The target is the ATPase F1/V1/A1 complex alpha/beta subunit N-terminal domain-containing protein from an Armatimonadota bacterium, possibly just one domain of it: MVVGKIWRISGPLVIAENMKGAQVYEVVEVGDEALIGEIIGLEGDRAIIQVYEDTGGLTVGEKVVGTGKPLLPY

The starting binder is a nanobody: QVQLQESGGGLVQAGGSLRLSCAASGTIYRIYGMGWYRQAPGKEREFVATILSSGYTRYADSVKGRFTISRDNAKNTVYLQMNSLKPEDTAVYYCAVMNILGPSIFDFDFYWGQGTQVTVSS

Here is the predicted structure of the unmutated complex.
């Protein structure tokens, strides 16, 4: 189970650090509210995450929890 | 600077169709993600659909099977084909673009369009 932290927030996009072991398209829970997101890019131990809920309540330093699984198929 | 120009919104009866377009212009290095969000009065802006430069697509559950996102990379344009429209689809629709500024995917800017109104009457 990967547990990272929000490093940067830009609109619906979140960069998280400490994401080593995560995979592209993995579903993640973002922030203390566990907003649903999806990893759309990885470099080193950082991930770019597309968050599918409103990010207005998120702050830098909140946790990001990897689920190890992709979203369900269409 | 990237400018987004949305078009295709309007008034349509339930069961009808609309096609939204959003063209990106300006200083573009590489557009990675393009997508659509919507906001109804008194509600939060919600995700509708996204498409990555790889062709990977993602849809909100509420629009799956009815909406189709596509992109034309040569024109830096994203489309949203909206079929079987319902009054619940009434909202301002916003185009969104992730423009990568250099070799690292973490070096990016994110842009919102100004929005286009879609109104579905019953």
């Amino acid at each position: 189970m990967v547990v990272g932290k929000i490093w940067r927030i830009s609109g619906p996009l979140v960069i998280a650090e400490n994401m080593k072991g995560a995979q592209v398209y993995e579903v993640v829970e973002v922030g203390d509210e566990a907003l649903i997101g999806e990893i759309i890019g990885l470099e080193g131990d950082r991930a770019i995450i597309q968050v599918y809920e409103d990010t207005g309540g998120l702050t830098v330093g909140e946790k990001v929890v990897g689920t190890g699984k992709p979203l369900l198929p269409y | 600077q990237v400018q987004l120009q949305e078009s295709g919104g309007g008034l349509v009866q339930a069961g009808g169709s609309l096609r939204l377009s959003c063209a990106a212009s300006g200083t573009i290095y590489r557009i990675y993600g393009m997508g659509w969000y919507r906001q109804a009065p008194g509600k939060e802006r919600e995700f509708v659909a996204t498409i990555l430069s790889s062709g990977y697509t993602r849809y909100a559950d509420s629009v799956k099977g009815r909406f189709t996102i596509s992109r034309d990379n040569a024109k830096n344009t994203v489309y949203l084909q909206m079929n079987s429209l319902k009054p619940e689809d009434t909202a301002v629709y916003y185009c969104a673009v992730m423009n990568i500024l250099g070799p690292s995917i973490f070096d990016f800017d994110f842009y919102w369009g100004q929005g286009t109104q879609v109104t579905v009457s019953s």

The site lies mostly on target strands, where nonpolar Leu13, Ile15, Ile40 and Ile48 are accompanied by Arg8, Tyr25, Glu38, Glu43 and Gln50. Loops contribute Pro12 and Tyr52. Residues are numbered sequentially along each chain, without an antibody numbering scheme.

All structures and effects on binding described here come from computation, not experiment. Each round makes substitutions in the template, the best binder so far, and is judged against it.

## Round 1: positions 104 and 108

Ser104Thr and Phe108Ser alter the binder's CDR3 loop. Ser104 hydrogen-bonds to target Glu43, while Phe108 rests against target Arg8, Ser10, Leu13, Ile15 and Ile48. The pair is expected to hurt binding greatly, and no reliable pose emerges. Removing a ring from a nonpolar patch is a plausible cause, though threonine may contribute.

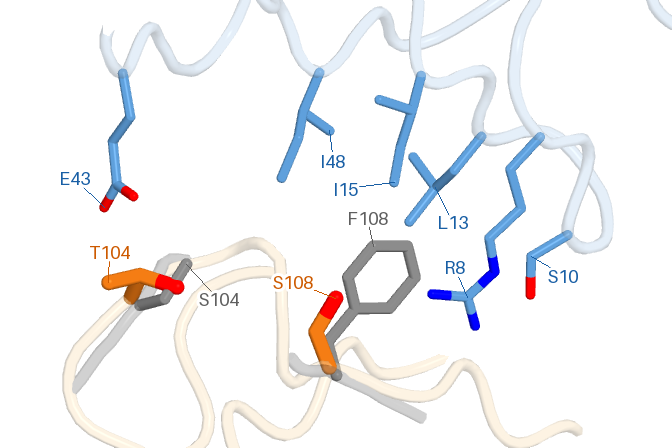
Phe108Ser and Ser104Thr overlaid on the template's pose near target Leu13, Ile15 and Glu43, with old side chains gray, new ones orange and target residues blue. These views use one predicted model apiece and draw its polar contacts as dashes; the text follows the consensus of the predictions, so the two can differ.

## Round 2: positions 52 and 105

Leu52Val shortens a CDR2 residue that touches target Ile40, and Ile105Val shortens a CDR3 residue lying against target Gly41, Glu43 and Ile48. Together they are expected to hurt severely. The binder's placement becomes uncertain, perhaps because valine falls short of one or both surfaces.

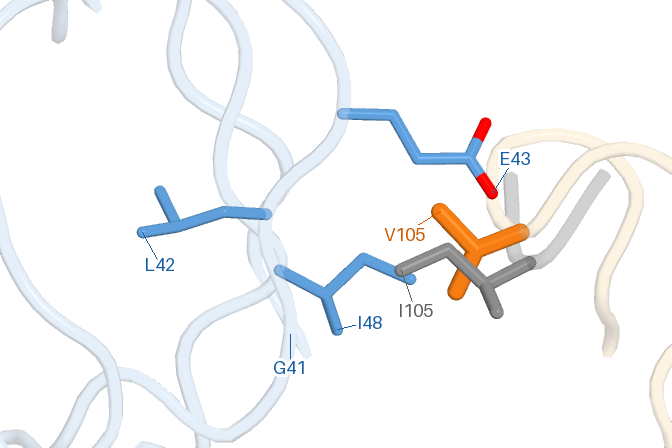
Ile105Val overlaid on the template's pose beside target Gly41, Glu43 and Ile48.

## Round 3: positions 52 and 56

Leu52Val, at the contact with target Ile40, now accompanies Tyr56His. Tyr56, also in CDR2, lies against target Tyr25 and hydrogen-bonds to target Glu38. This combination is expected to hurt badly, again without a dependable pose. Both replacements are shorter, and either could leave a gap.

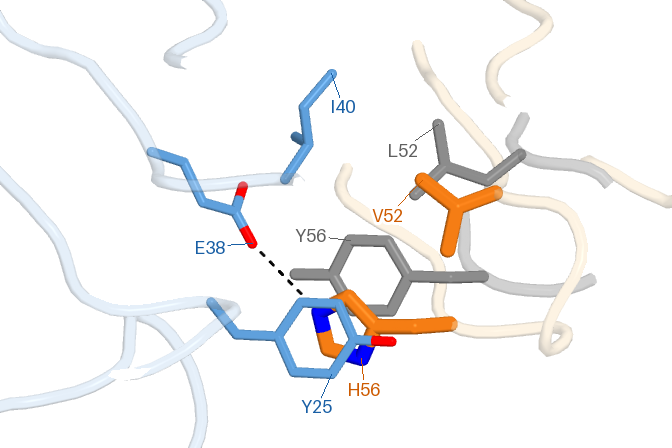
Tyr56His and Leu52Val with target Tyr25, Glu38 and Ile40.

## Round 4: positions 105 and 106

Ile105Lys and Phe106Asp change neighboring CDR3 residues. Both originals touch target Glu43 and Ile48, and Phe106 also reaches target Ile15, Arg46 and Ala47. The substitutions are expected to hurt heavily. No clear arrangement is predicted, but burying charges against nonpolar side chains is generally costly.

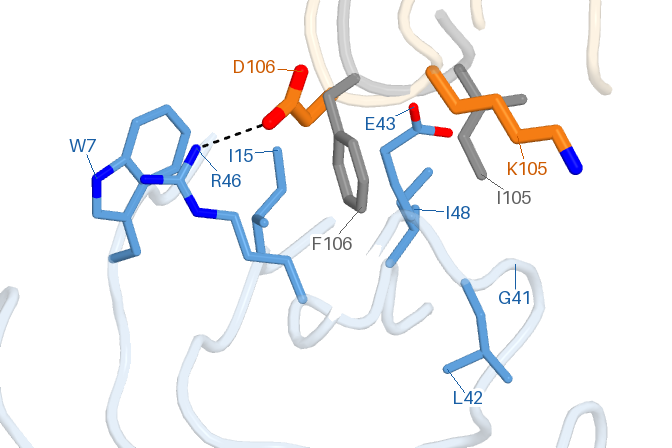
Phe106Asp and Ile105Lys near target Ile15, Glu43, Arg46 and Ile48.

## Round 5: position 56

Tyr56Ser removes the ring that meets target Tyr25 and Glu38. By itself, it is expected to hurt a great deal, leaving no trustworthy pose. Serine retains a hydroxyl but probably cannot reach those partners.

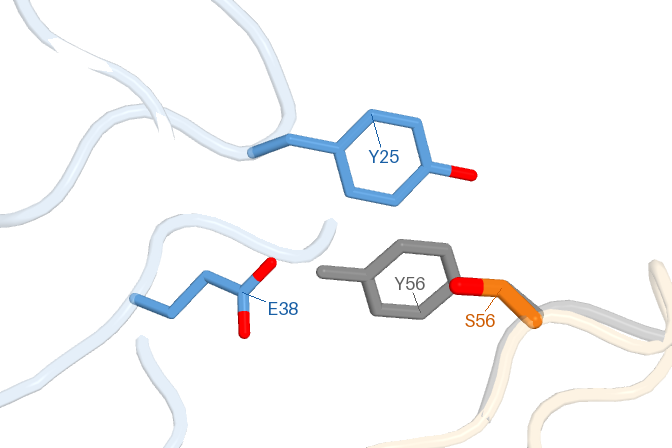
Tyr56Ser beside target Tyr25 and Glu38.

## Round 6: positions 56 and 103

Tyr56Ile changes the same contact with target Tyr25 and Glu38, while Pro103Lys replaces a CDR3 residue that only grazes target Glu43. The pair is expected to hurt, and the pose is unresolved. Isoleucine offers Glu38 no polar group, although the lost proline could also matter.

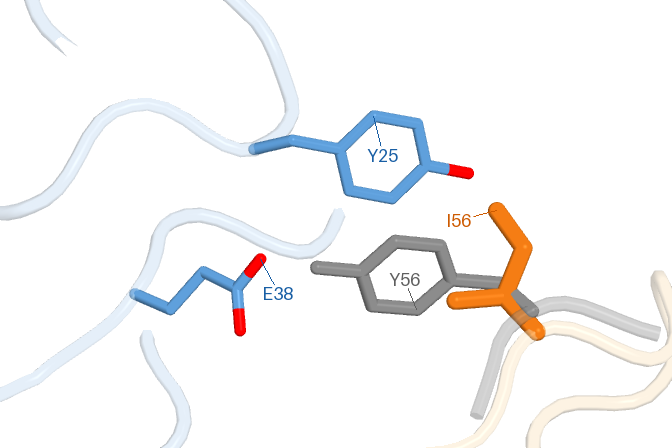
Tyr56Ile beside target Tyr25 and Glu38.

## Round 7: positions 98 and 108

Met98Ile and Phe108Tyr alter CDR3 residues that both cover target Leu13 and Ile48. These conservative substitutions are expected to hurt. With no convincing pose, one can only suggest that the patch accommodates a branched chain or an added hydroxyl poorly. The starting design remains the template.

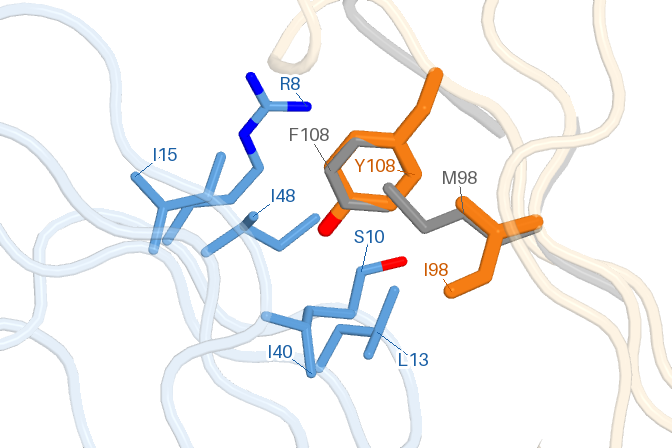
Phe108Tyr and Met98Ile near target Arg8, Leu13, Ile15 and Ile48.

## Round 8: position 33

Gly33Leu adds a side chain in CDR1, where glycine makes no lasting contact with the target. It is expected to help greatly and enters the template.

Leu33 only brushes target Leu13, Ile40 and Gln50, but the binder's Thr50 now nestles against target Gln50 and hydrogen-bonds to it. Leucine may fill an empty space and settle its neighbors, making part of the benefit indirect.

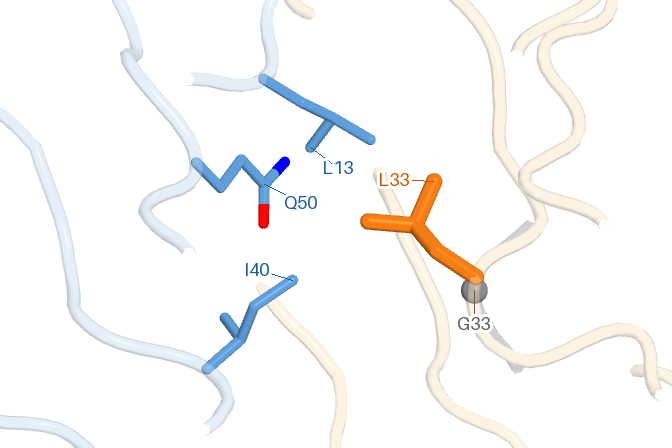
Gly33Leu among target Leu13, Ile40 and Gln50.

## Round 9: positions 106 and 110

Phe106Leu and Phe110Leu replace two CDR3 rings. Phe106 sits by target Ile15, Glu43, Arg46, Ala47 and Ile48, and Phe110 by target Gly11, Pro12 and Leu13. The pair is expected to help, and both are carried forward.

The leucines preserve most of the packing, but contacts with Ala47 and Gly11 disappear, as does a backbone hydrogen bond from position 106 to target Arg8. These losses do not explain the gain, though they suggest neither ring is essential.

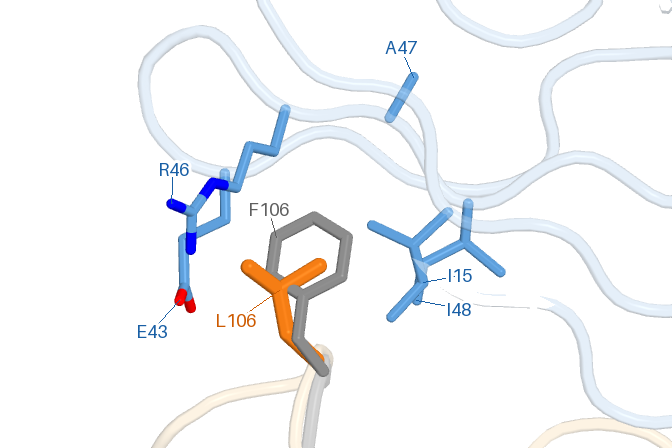
Phe106Leu with target Ile15, Glu43, Arg46, Ala47 and Ile48.

## Round 10: positions 104 and 106

Ser104Trp replaces the small hydrogen-bonding partner of target Glu43, and Leu106Asn changes the side chain against target Ile15 and Ile48. Together they are expected to hurt sharply, with no credible pose. Tryptophan may crowd the loop, and asparagine is a poor match for isoleucines.

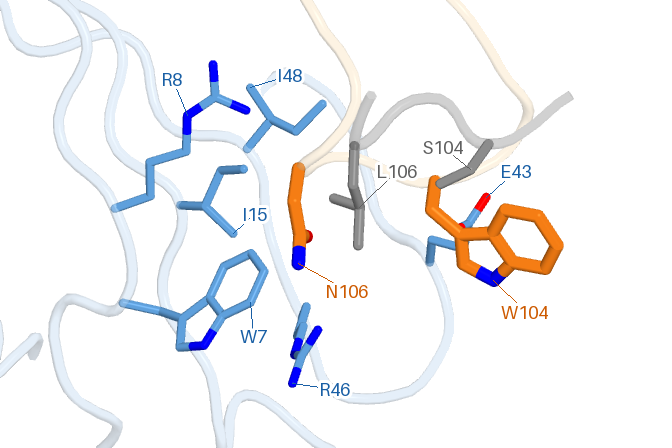
Leu106Asn and Ser104Trp overlaid on the template's pose near target Ile15, Glu43 and Ile48.

## Round 11: position 106

Leu106Met stands alone, changing the residue that touches target Ile15, Glu43, Arg46 and Ile48. It is expected to make little difference, so the template keeps leucine. Methionine holds those contacts and adds target Ala47, suggesting that either nonpolar shape fits.

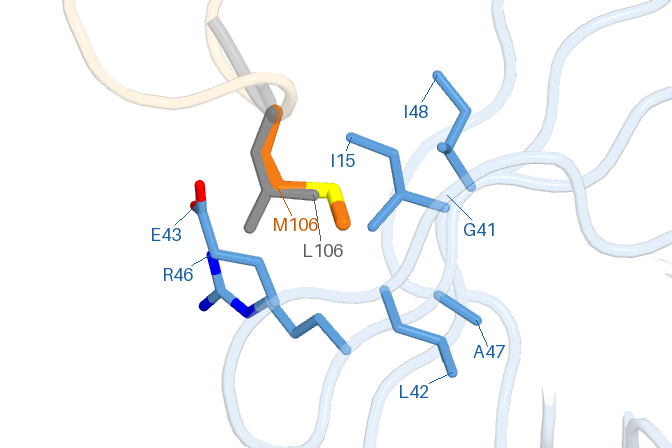
Leu106Met with target Ile15, Glu43, Arg46, Ala47 and Ile48.

## Round 12: positions 32, 54, 56 and 106

Tyr32Asp, Ser54Asn, Tyr56Arg and Leu106Met span all three CDRs. Tyr32 leans on target Ile40 and hydrogen-bonds to its backbone, Ser54 skims target Tyr25, Tyr56 meets target Tyr25 and Glu38, and Leu106 covers target Ile15 and Ile48. The set is expected to help, and all four join the template.

Asp32 has no stable target contact, but Asn54 hydrogen-bonds to Tyr25, and Arg56 lies along Tyr25 while forming a salt bridge with Glu38. Met106 reaches target Ala47, and Leu33 settles against target Gln50. Since Leu106Met alone changed little, the gain probably comes from the other substitutions, whose shares cannot be separated.

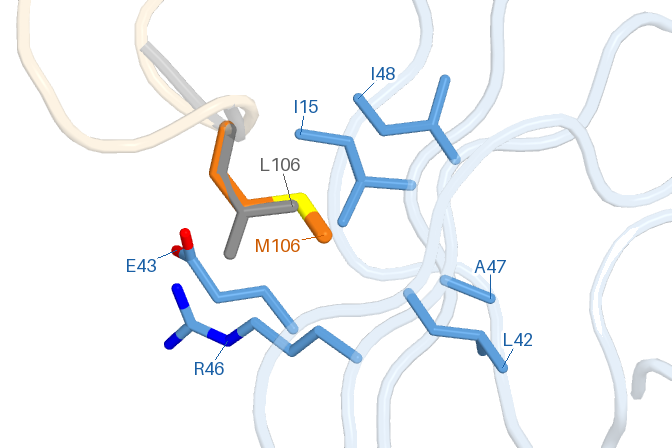
Leu106Met beside target Ile15, Arg46, Ala47 and Ile48.

## Round 13: positions 50 and 104

Thr50Gln, in CDR2, and Ser104Tyr enlarge residues that hydrogen-bond to target Gln50 and Glu43, respectively. They are expected to hurt substantially.

Both bonds vanish, as does Leu33's packing on target Gln50. The new glutamine bonds to target Tyr52, framework Tyr37 bonds to target Gln50, and Tyr104 simply rests on Glu43. The rearranged contacts apparently fail to replace those made by the small hydroxyl side chains.

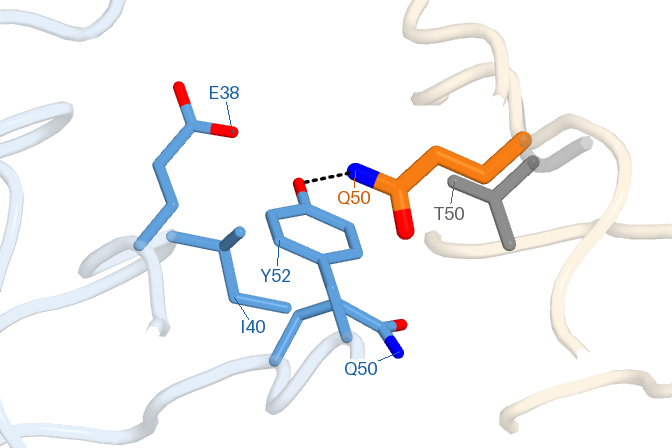
Thr50Gln with target Glu38, Ile40, Gln50 and Tyr52.

## Round 14: positions 58, 98, 106 and 110

This round combines Arg58Ser, Met98Leu, Met106Leu and Leu110Phe. In the template, CDR2's Arg58 forms a salt bridge with target Glu38 and touches target Tyr52 and Leu71. Met98 and Met106 both reach target Ile48, while Leu110 covers target Pro12 and Leu13. The combination is expected to hurt severely.

Ser58 hydrogen-bonds to Tyr52 but gives up Glu38 and Leu71, and neither new leucine reaches Ile48. Phe110 adds target Gly11, and Leu106 gains a backbone bond to target Arg8. The lost salt bridge and thinner cover on Ile48 are plausible causes.

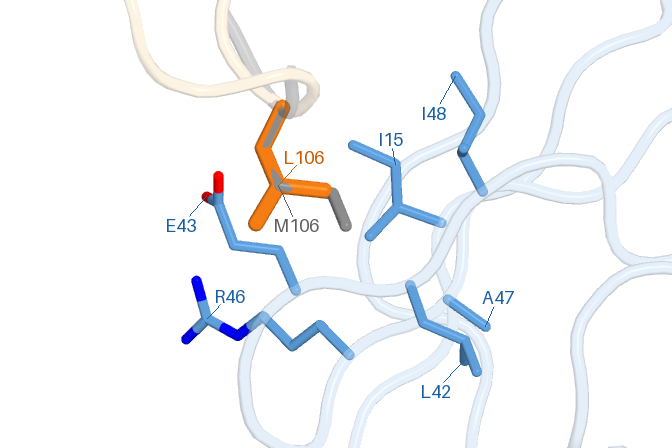
Met106Leu near target Ile15, Glu43, Arg46 and Ile48.

## Round 15: position 103

Pro103Arg changes a residue in only glancing contact with target Glu43. It is expected to leave binding about the same and is not adopted. Arginine also scarcely meets Glu43, so its opposite charge seems to go unused.

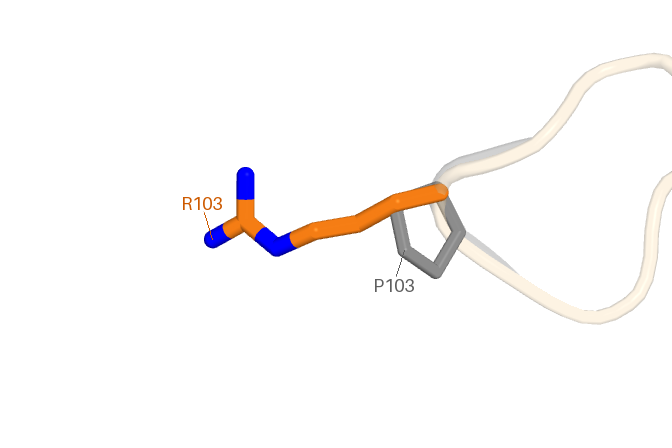
Pro103Arg, with no target residue close enough to be drawn.

## Round 16: positions 33 and 54

Leu33Met and Asn54Tyr replace the residues that pack against target Gln50 and hydrogen-bond to target Tyr25, respectively. The pair is expected to hurt. Met33 shifts its contact to target Leu13, and Tyr54 finds no consistent partner. Either lost interaction could account for the decline.

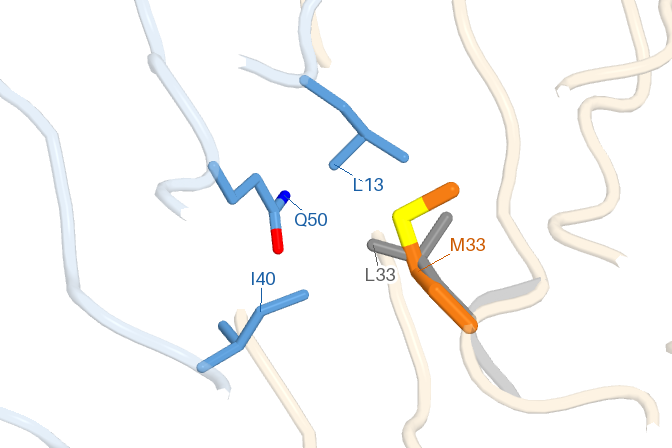
Leu33Met among target Leu13, Ile40 and Gln50.

## Round 17: positions 50, 58, 104 and 110

Thr50Asn, Arg58Asp, Ser104Tyr and Leu110Glu are made together. The old residues engage target Gln50, Glu38, Glu43 and the Pro12–Leu13 surface, in that order. The set is expected to hurt greatly, and no reliable complex is predicted. Among the possible causes, Asp58 could repel Glu38, and Glu110 would bring charge onto a nonpolar surface.

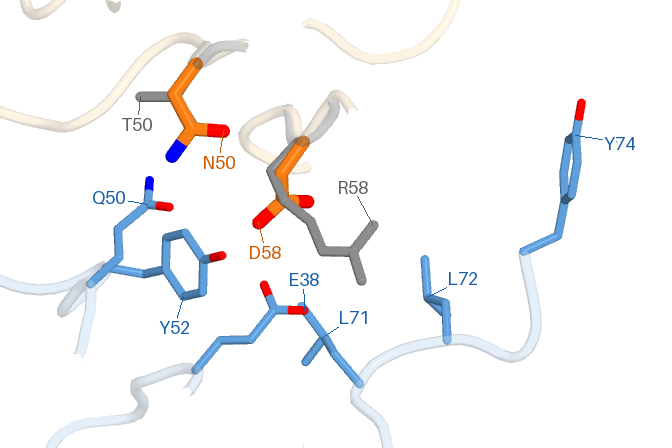
Arg58Asp and Thr50Asn overlaid on the template's pose near target Glu38, Gln50, Tyr52 and Leu71.

## Round 18: positions 56 and 110

Arg56Pro replaces the partner of target Tyr25 and Glu38, while Leu110Ile reshapes the side chain over target Pro12 and Leu13. These substitutions are expected to hurt.

Pro56 loses the salt bridge and hardly reaches Tyr25, Ile110 trades Pro12 for target Ser10, and Arg58 leaves target Leu71. The result fits a need for length at position 56, although isoleucine may share responsibility.

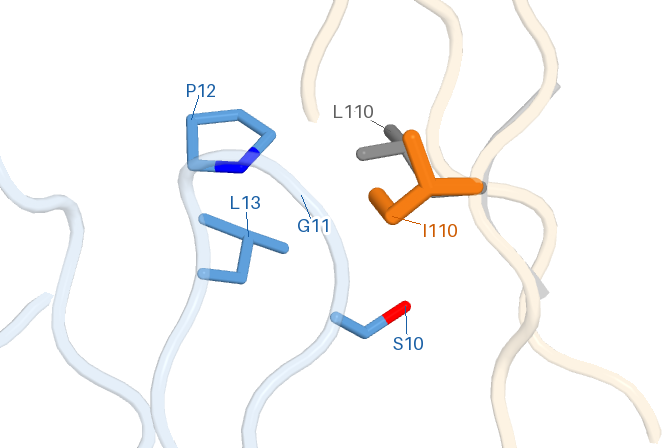
Leu110Ile with target Ser10, Gly11, Pro12 and Leu13.

## Round 19: positions 33, 50, 52 and 56

Leu33Phe, Thr50Val, Leu52Asp and Arg56Lys alter CDR1 and CDR2. Leu33 and Thr50 contact target Gln50, Leu52 touches target Ile40, and Arg56 engages target Tyr25 and Glu38. Together the changes are expected to hurt badly.

Lys56 preserves arginine's contacts, and Phe33 spreads over target Leu13, Ile40 and Gln50. However, Val50 cannot supply threonine's hydrogen bond, and Asp52 leaves Ile40 to bond with Tyr25. Those losses, or crowding by the new ring, may explain the result.

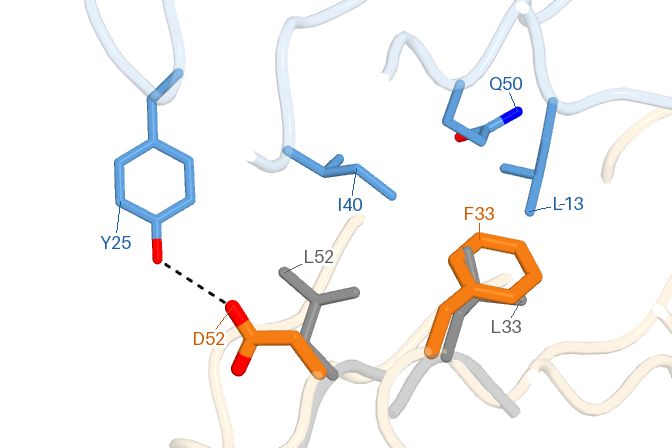
Leu33Phe and Leu52Asp near target Leu13, Tyr25, Ile40 and Gln50.

## The resulting binder

The best design overall is the template from round 12: QVQLQESGGGLVQAGGSLRLSCAASGTIYRIDLMGWYRQAPGKEREFVATILSNGRTRYADSVKGRFTISRDNAKNTVYLQMNSLKPEDTAVYYCAVMNILGPSIMDFDLYWGQGTQVTVSS

It differs from the start by Tyr32Asp, Gly33Leu, Ser54Asn, Tyr56Arg, Phe106Met and Phe110Leu. Its interface is modelled with confidence, and it is predicted to bind far better.

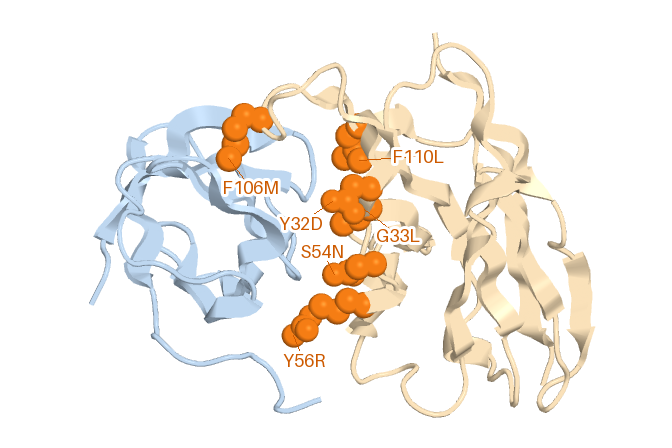
The final complex, with the target pale blue, the binder pale orange and side chains that differ from the start as orange spheres.

## What the target favors

The predictions favor nonpolar CDR3 side chains over target Pro12, Leu13, Ile15 and Ile48: Met98, Ile105, Phe108, leucine or methionine at 106, and Leu110. Binder Leu52 covers target Ile40, while framework Tyr37, Phe47 and Trp112 add packing on target Pro12 and Tyr52. Leucine in place of glycine at 33 gives the clearest single predicted gain.

The polar contacts appear to depend on length. Small hydroxyl side chains, Thr50 and Ser104, suit target Gln50 and Glu43, and Asn54 reaches target Tyr25. Position 56 favors a long side chain that can lie along Tyr25 and bond to target Glu38, as arginine does with support from Arg58.

The predictions discourage shortening residues 56 and 58, enlarging 50 and 104, and placing polar or charged groups at 52, 105, 106, 108 or 110. Apart from position 56, these cautions rest on combined substitutions, so they are less certain for any one residue.